# A nanobody against a Haloarculaceae response regulator receiver domain

The target is a response regulator receiver domain-containing protein from Haloarculaceae.

Target sequence: MAIEVLVVDEEADVLDITETFLDRQDGLSVTSEMDPERAAERIIDGECDAVVSDLTMPDLNGLELCQRVREAGREVPFFLFTGRDETEIDDSPGKECVTGFVRKGTGTEQYETLAENIRNAVA

Starting nanobody, numbered sequentially along the chain like the target: QVQLVESGGGLVQAGGSLRLSCAASGRTSSIRRMGWFRQAPGKEREFVAVVTWSTGSTDYAHSVKGRFTISRDNAKNTVYLQMNSLKPEDTAVYYCAVVQFDDDGKQYVYWGQGTQVTVSS

Predicted complex (target, then binder):
Amino acid sequence: MAIEVLVVDEEADVLDITETFLDRQDGLSVTSEMDPERAAERIIDGECDAVVSDLTMPDLNGLELCQRVREAGREVPFFLFTGRDETEIDDSPGKECVTGFVRKGTGTEQYETLAENIRNAVA
Amino acid sequence: QVQLVESGGGLVQAGGSLRLSCAASGRTSSIRRMGWFRQAPGKEREFVAVVTWSTGSTDYAHSVKGRFTISRDNAKNTVYLQMNSLKPEDTAVYYCAVVQFDDDGKQYVYWGQGTQVTVSS
């Protein structure tokens, strides 16, 4: 019944906070992954219904992760969740890959926005 | 990069009040949010309250809404938690947390050492 959401961020404490606030949202089941290479494997293997990924990660950033997932044929809803402004990535290769973008804000309203976007994309 | 010092915990009877403080020092210029989490024995750490540093906007866990009030003093880089109508289920170690972003937009969370709150029945 719940939408299985995979959250990807290399910072464990950030994952903890993101899970905490997303778990408050109705209809979501949240799991996390710190390693973007492992995340790619899990997404390609069909382990989630939607992806929420940080952009700035060493070795494999969020746009590269999305591109890898799409190249493997997975069309899962994929959202970037980052402190960067969307205009900072407008010219980045692979931006068209993602389903949407939510900026990490200074409050907690971004988690409601994420949840609504995920529900809309999965429905 | 930032140091957090909590104070104000202690033993109190049910129905009582406590006020917690958390002072941030060090690299405080990029603080975005400060707040409180708590962890009871054998349970996962859970959200309590948070204040957005720039606007003063607040959010609360459902279990404490109406009883707890978070506030800030930007000049002192300090956040407060006024806890009223305390219940035994509020017994926990209370941790201060601060959220900061670096120049690349990478989010970091820093935690204090925690302060014990014990509510006796």

All structures and effects on binding described here come from computation, not experiment.

## CDR3, CDR2 and their neighbours

With D104N in CDR3, the binder is predicted to bind the target much as before. D104 hydrogen-bonds through its backbone to the target's T56 and R84, and asparagine keeps only the bond to R84. Neither the charge nor the T56 bond seems essential, and the starting design remains the template on which changes are made.

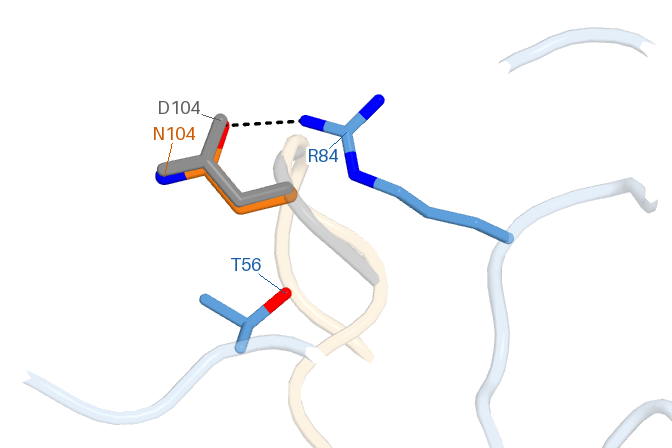
D104N beside target T56 and R84, with the old side chain gray, the new one orange and target residues blue. In every panel, a dashed line is a polar contact in that particular model; some don't hold up in repeat predictions, and the text doesn't count them.

D59E, in CDR2, is expected to leave the strength of the complex about unchanged. D59 forms a salt bridge with the target's R24 and a hydrogen bond to its T108. Glutamate keeps the charge on a longer arm, but the mutant cannot be placed reliably, so we cannot say whether those bonds survive. The template stays.

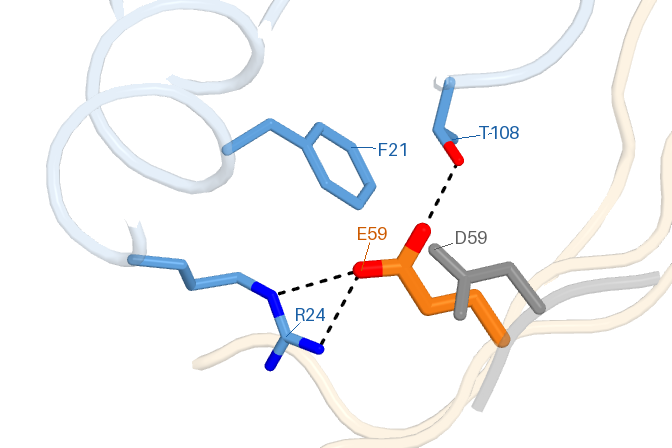
D59E with target F21, R24 and T108.

If Q107Y is tested, it should come out behind the template. Q107, in CDR3, lies against the target's V14 and K104. An aromatic ring may be too bulky there, although the mutant's pose is too uncertain to show it.

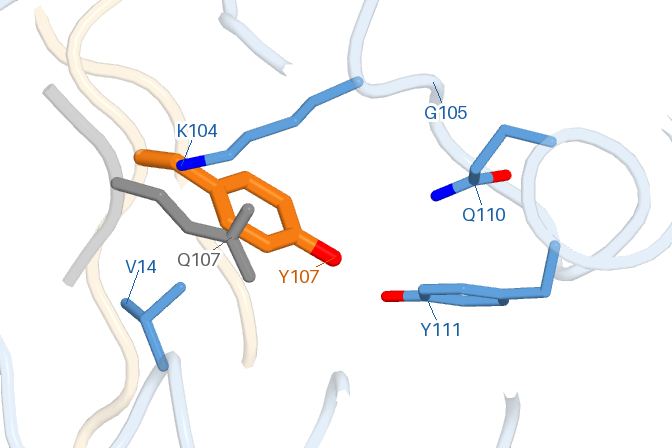
Q107Y with target V14, K104 and their neighbours.

With R32I in CDR1 plus F101Y and Y108I in CDR3, the binder is predicted to bind less avidly. In the template, R32 rests on the target's T106, F101 on its G83 and K104, and Y108 on its E11. The mutant loses a charge, adds a hydroxyl and gives up a ring, but it has no dependable pose, and no single change can be blamed.

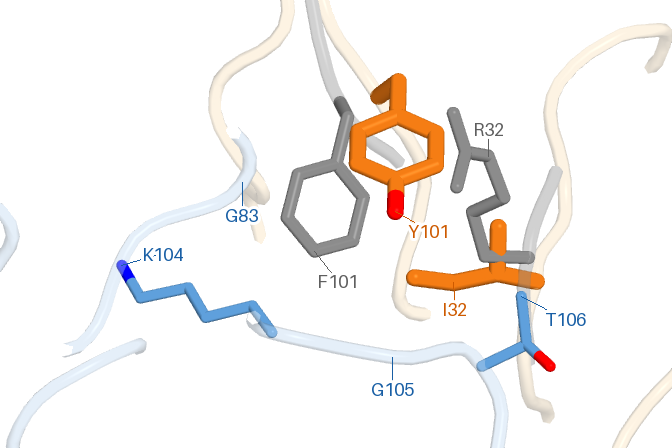
F101Y and R32I with target G83, K104, G105 and T106.

K106R, in CDR3, is expected to weaken the complex. K106 makes salt bridges to the target's D9, E10 and D54, packs against E10 and E11, and hydrogen-bonds to the backbone of T56. In this template, arginine's broad guanidinium may fit the acidic cluster less well than lysine's compact tip, though the mutant's placement is unresolved.

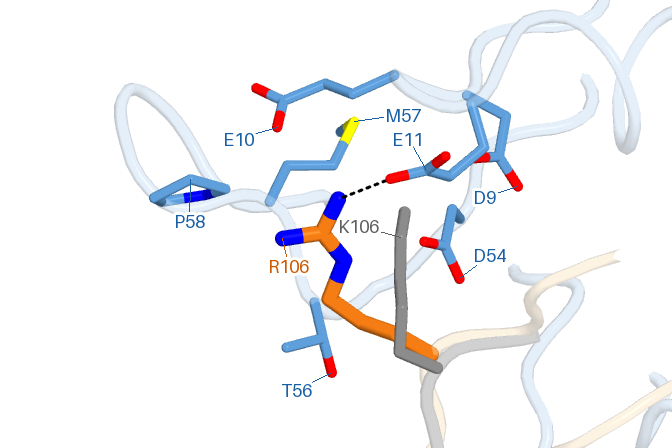
K106R with target D9, E10, E11, D54 and T56.

If D104T is tested, it should come out level with the template. This CDR3 mutant keeps the backbone bond to the target's T56 and loses the one to R84, the reverse of asparagine. Position 104 appears to work through its main chain, with either bond dispensable. The template keeps its aspartate.

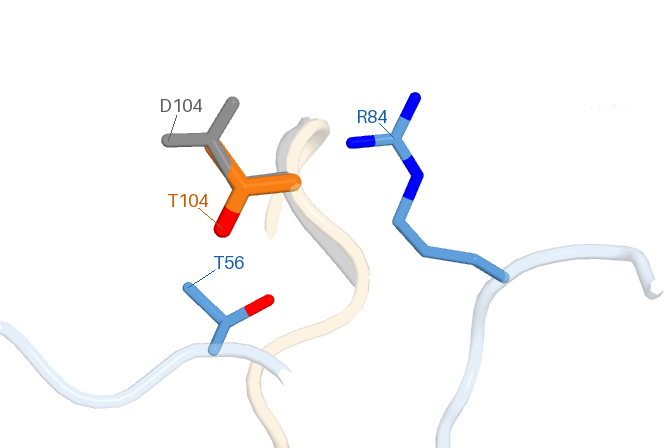
D104T with target T56 and R84.

With D59N in CDR2, the binder is predicted to hold the target less tightly. Asparagine is about the size of aspartate but cannot form a salt bridge with the target's R24. That is a plausible cost here, though no trustworthy model of the mutant complex confirms it.

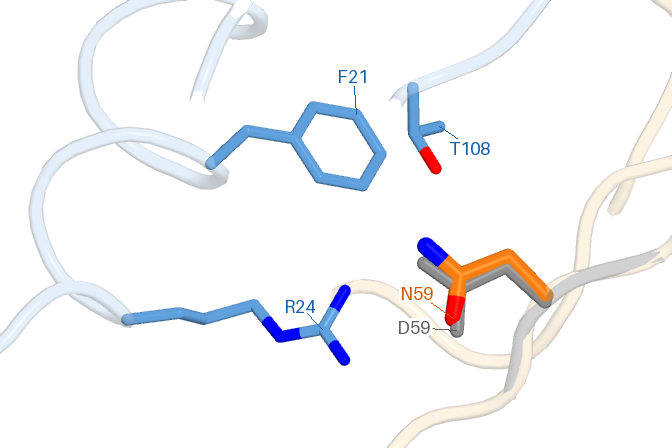
D59N, laid onto the earlier design's pose, with target F21, R24 and T108.

G105N, in CDR3, is expected to leave binding much as it is. The binder's G105 makes a backbone-to-backbone hydrogen bond with the target's G83. Asparagine packs against G83 instead, and neighbouring D104 loses both of its backbone bonds. This stretch of the loop seems able to rearrange at little cost, and the change is not kept.

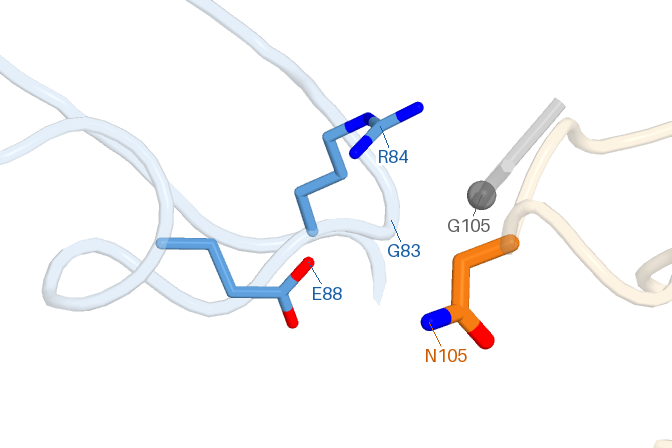
G105N with target G83, R84 and E88.

If D59W is tested, it should fall behind the template. A large neutral ring replaces the CDR2 carboxylate that pairs with the target's R24 and T108. Lost charge and crowding are both possible reasons, but there is no reliable pose to distinguish them.

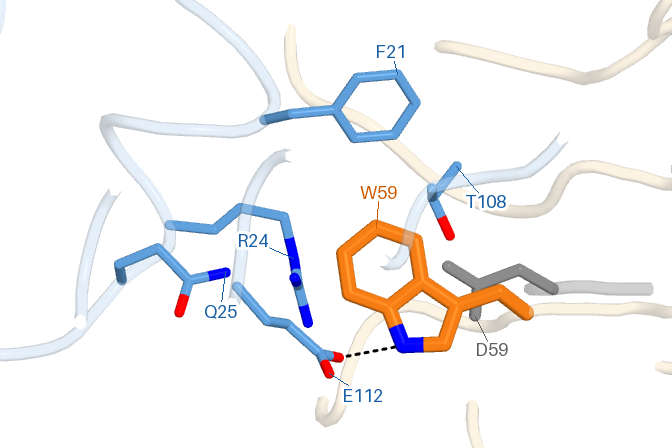
D59W with target F21, R24, T108 and their neighbours.

## CDR1 and the target's K104–T108 loop

With I31R in CDR1, the binder is predicted to bind the target more avidly. I31 makes no steady contact, whereas arginine reaches the target's T106 and packs on it. The added reach apparently outweighs both the nearby positive charge of the target's R103 and the loss of binder D104's backbone bond to target T56. This mutant becomes the template.

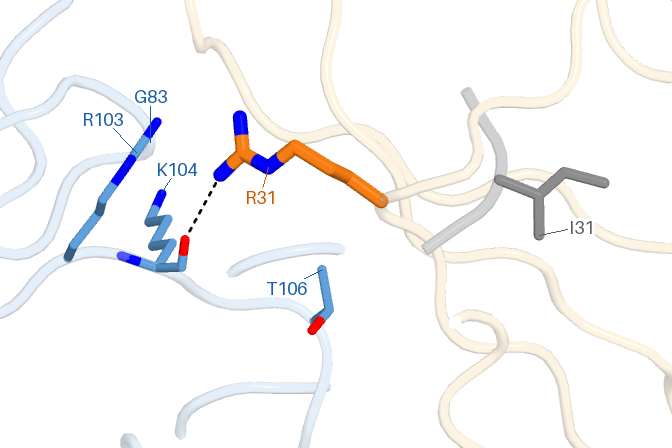
I31R, with the old binder laid onto the new pose, beside target G83, R103, K104 and T106.

R33W, also in CDR1, is expected to strengthen the complex. R33 packs on the target's T106 and G107 and hydrogen-bonds to its Y111 and to the backbone of its G105 and G107. Tryptophan gives up those bonds but keeps the packing and extends it to I17 and F21 on the target's helix. Elsewhere, binder T52 loses its packing on target G107, and binder W111 its packing on target D13. Covering the helix's hydrophobic side chains seems worth more than the lost contacts, and W33 joins the template.

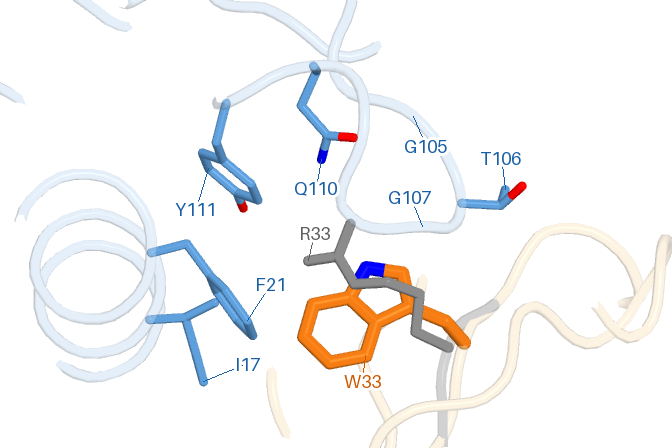
R33W with target I17, F21, G105, T106, G107 and Y111.

## CDR3 between the target's loops and helix

If F101I, K106R and Y108K are tested together in CDR3, they should come out ahead of the template. I101 keeps phenylalanine's packing on the target's G83 and K104 but no longer touches its G105. R106 forms salt bridges with the target's E10 and E11, where lysine bridged D9, E10 and D54 and bonded to T56. K108 loses tyrosine's packing on target E11 and finds no steady partner.

The effects spread beyond CDR3. Binder W33 gains a hydrogen bond to the backbone of target G107, and both W33 and V50 now pack on target T108, while binder T52 and D59 lose their hydrogen bonds to target T106 and T108, respectively. The binder may be seated a little differently. No one change can take the credit, and K106R alone was predicted to hurt the starting design, so context may matter. All three are carried forward.

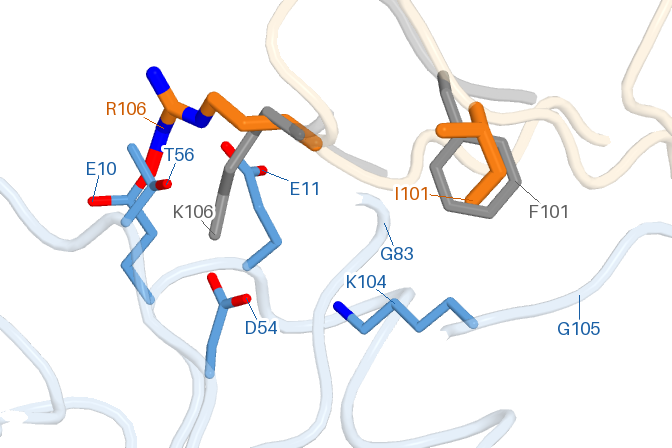
K106R and F101I with target E10, E11, D54, G83 and K104.

With Q107L in CDR3, the binder is predicted to bind less avidly. Leucine packs on the target's V14 and K104 just as glutamine does, and binder K108 even gains a salt bridge to target E11, so the contacts do not explain the drop. Since tyrosine also fared worse, the site may prefer a slender, polar side chain.

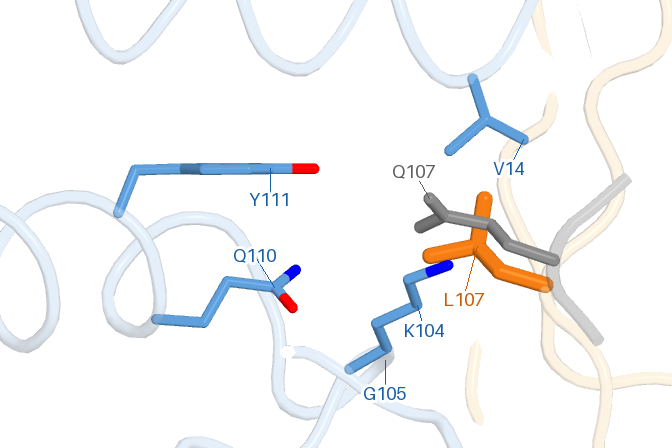
Q107L with target V14, K104 and their neighbours.

## The three CDRs across the interface

R32K in CDR1, D59S in CDR2 and G105Y in CDR3 are together expected to leave the complex about as strong as before. R32 only grazes the target's T106, and lysine only grazes the target's G105. S59 gives up the salt bridge to target R24 for a faint contact. Y105 trades the backbone bond to target G83 for packing on R84. Gains and losses may cancel, or the salt bridge may matter less in this template; the mutant cannot tell us which. None of the changes is kept.

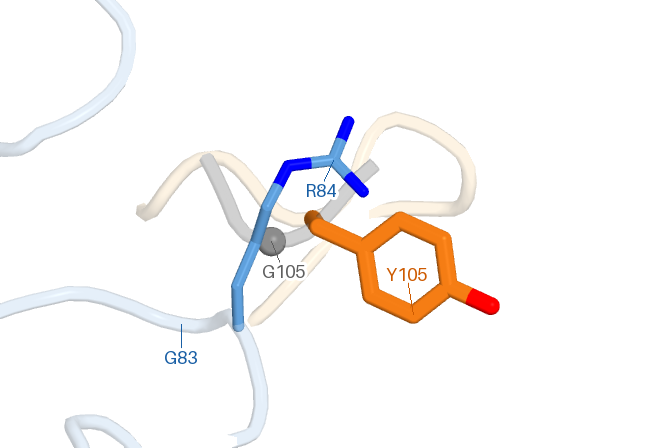
G105Y with target G83 and R84.

If V99F is tested, it should trail the template. In CDR3, valine and phenylalanine both pack on the target's I17. Binder W111 gains a hydrogen bond to target D13, but W33 loses its bond to target G107 and V50 its packing on target T108. The larger ring probably disturbs the way its neighbours sit against that loop.

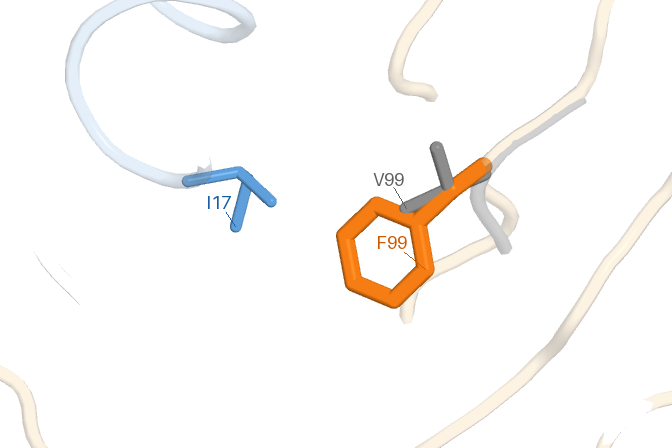
V99F with target I17.

With R31I, which restores the original CDR1 residue, the binder is predicted to bind less avidly. In this template, R31 hydrogen-bonds to the backbone of the target's G83 and K104 and packs on its T106, while isoleucine makes no steady contact. Binder W33 also loses its packing on target T106 and its bond to G107, and binder V99 leaves target I17. New contacts from binder R32 and I101 to target G105, and from binder K108 to target E11, apparently do not compensate. R31 stays.

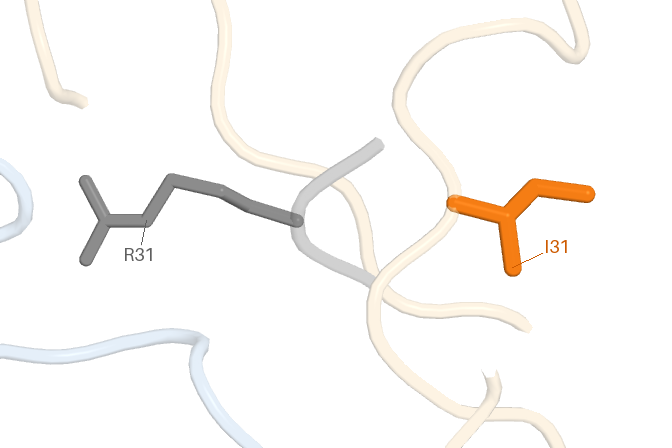
R31I, with the old binder laid onto the new pose and no target residue close enough to be drawn.

## What the target wants from a binder

The best design carries I31R, R33W, F101I, K106R and Y108K. It is predicted to bind far better than the starting nanobody, and its interface is modelled with confidence.

Final sequence: QVQLVESGGGLVQAGGSLRLSCAASGRTSSRRWMGWFRQAPGKEREFVAVVTWSTGSTDYAHSVKGRFTISRDNAKNTVYLQMNSLKPEDTAVYYCAVVQIDDDGRQKVYWGQGTQVTVSS

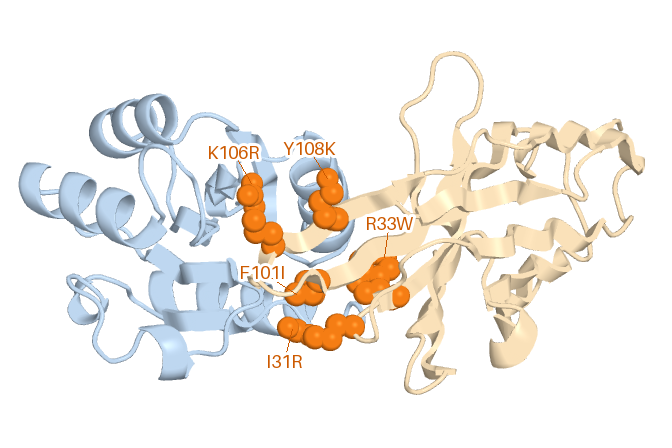
The final complex, with the target pale blue, the binder pale orange and the side chains that differ from the start as orange spheres.

The predictions favor a hydrophobic cover over the target's helical I17 and F21, supplied by the binder's W33, F37, F47, V99, V109 and W111. The clearest lessons are in CDR1: a large aromatic at 33 spans the helix and the target's T106–T108, and a long hydrogen-bond donor at 31 reaches the backbone of the target's G83 and K104.

Around this core, the models favor complementary charges. Binder 106 is positive against target E10 and E11, though arginine succeeds there only alongside other changes. Binder R45, never varied, pairs with target D16. An acid at binder 59 is the safest partner for target R24, although serine passes in one combination.

Binder positions 104 and 105 look tolerant, and 101 is hydrophobic in the best design. The predictions argue against phenylalanine at 99, tyrosine or leucine in place of Q107, asparagine or tryptophan at 59, and a return to isoleucine at 31.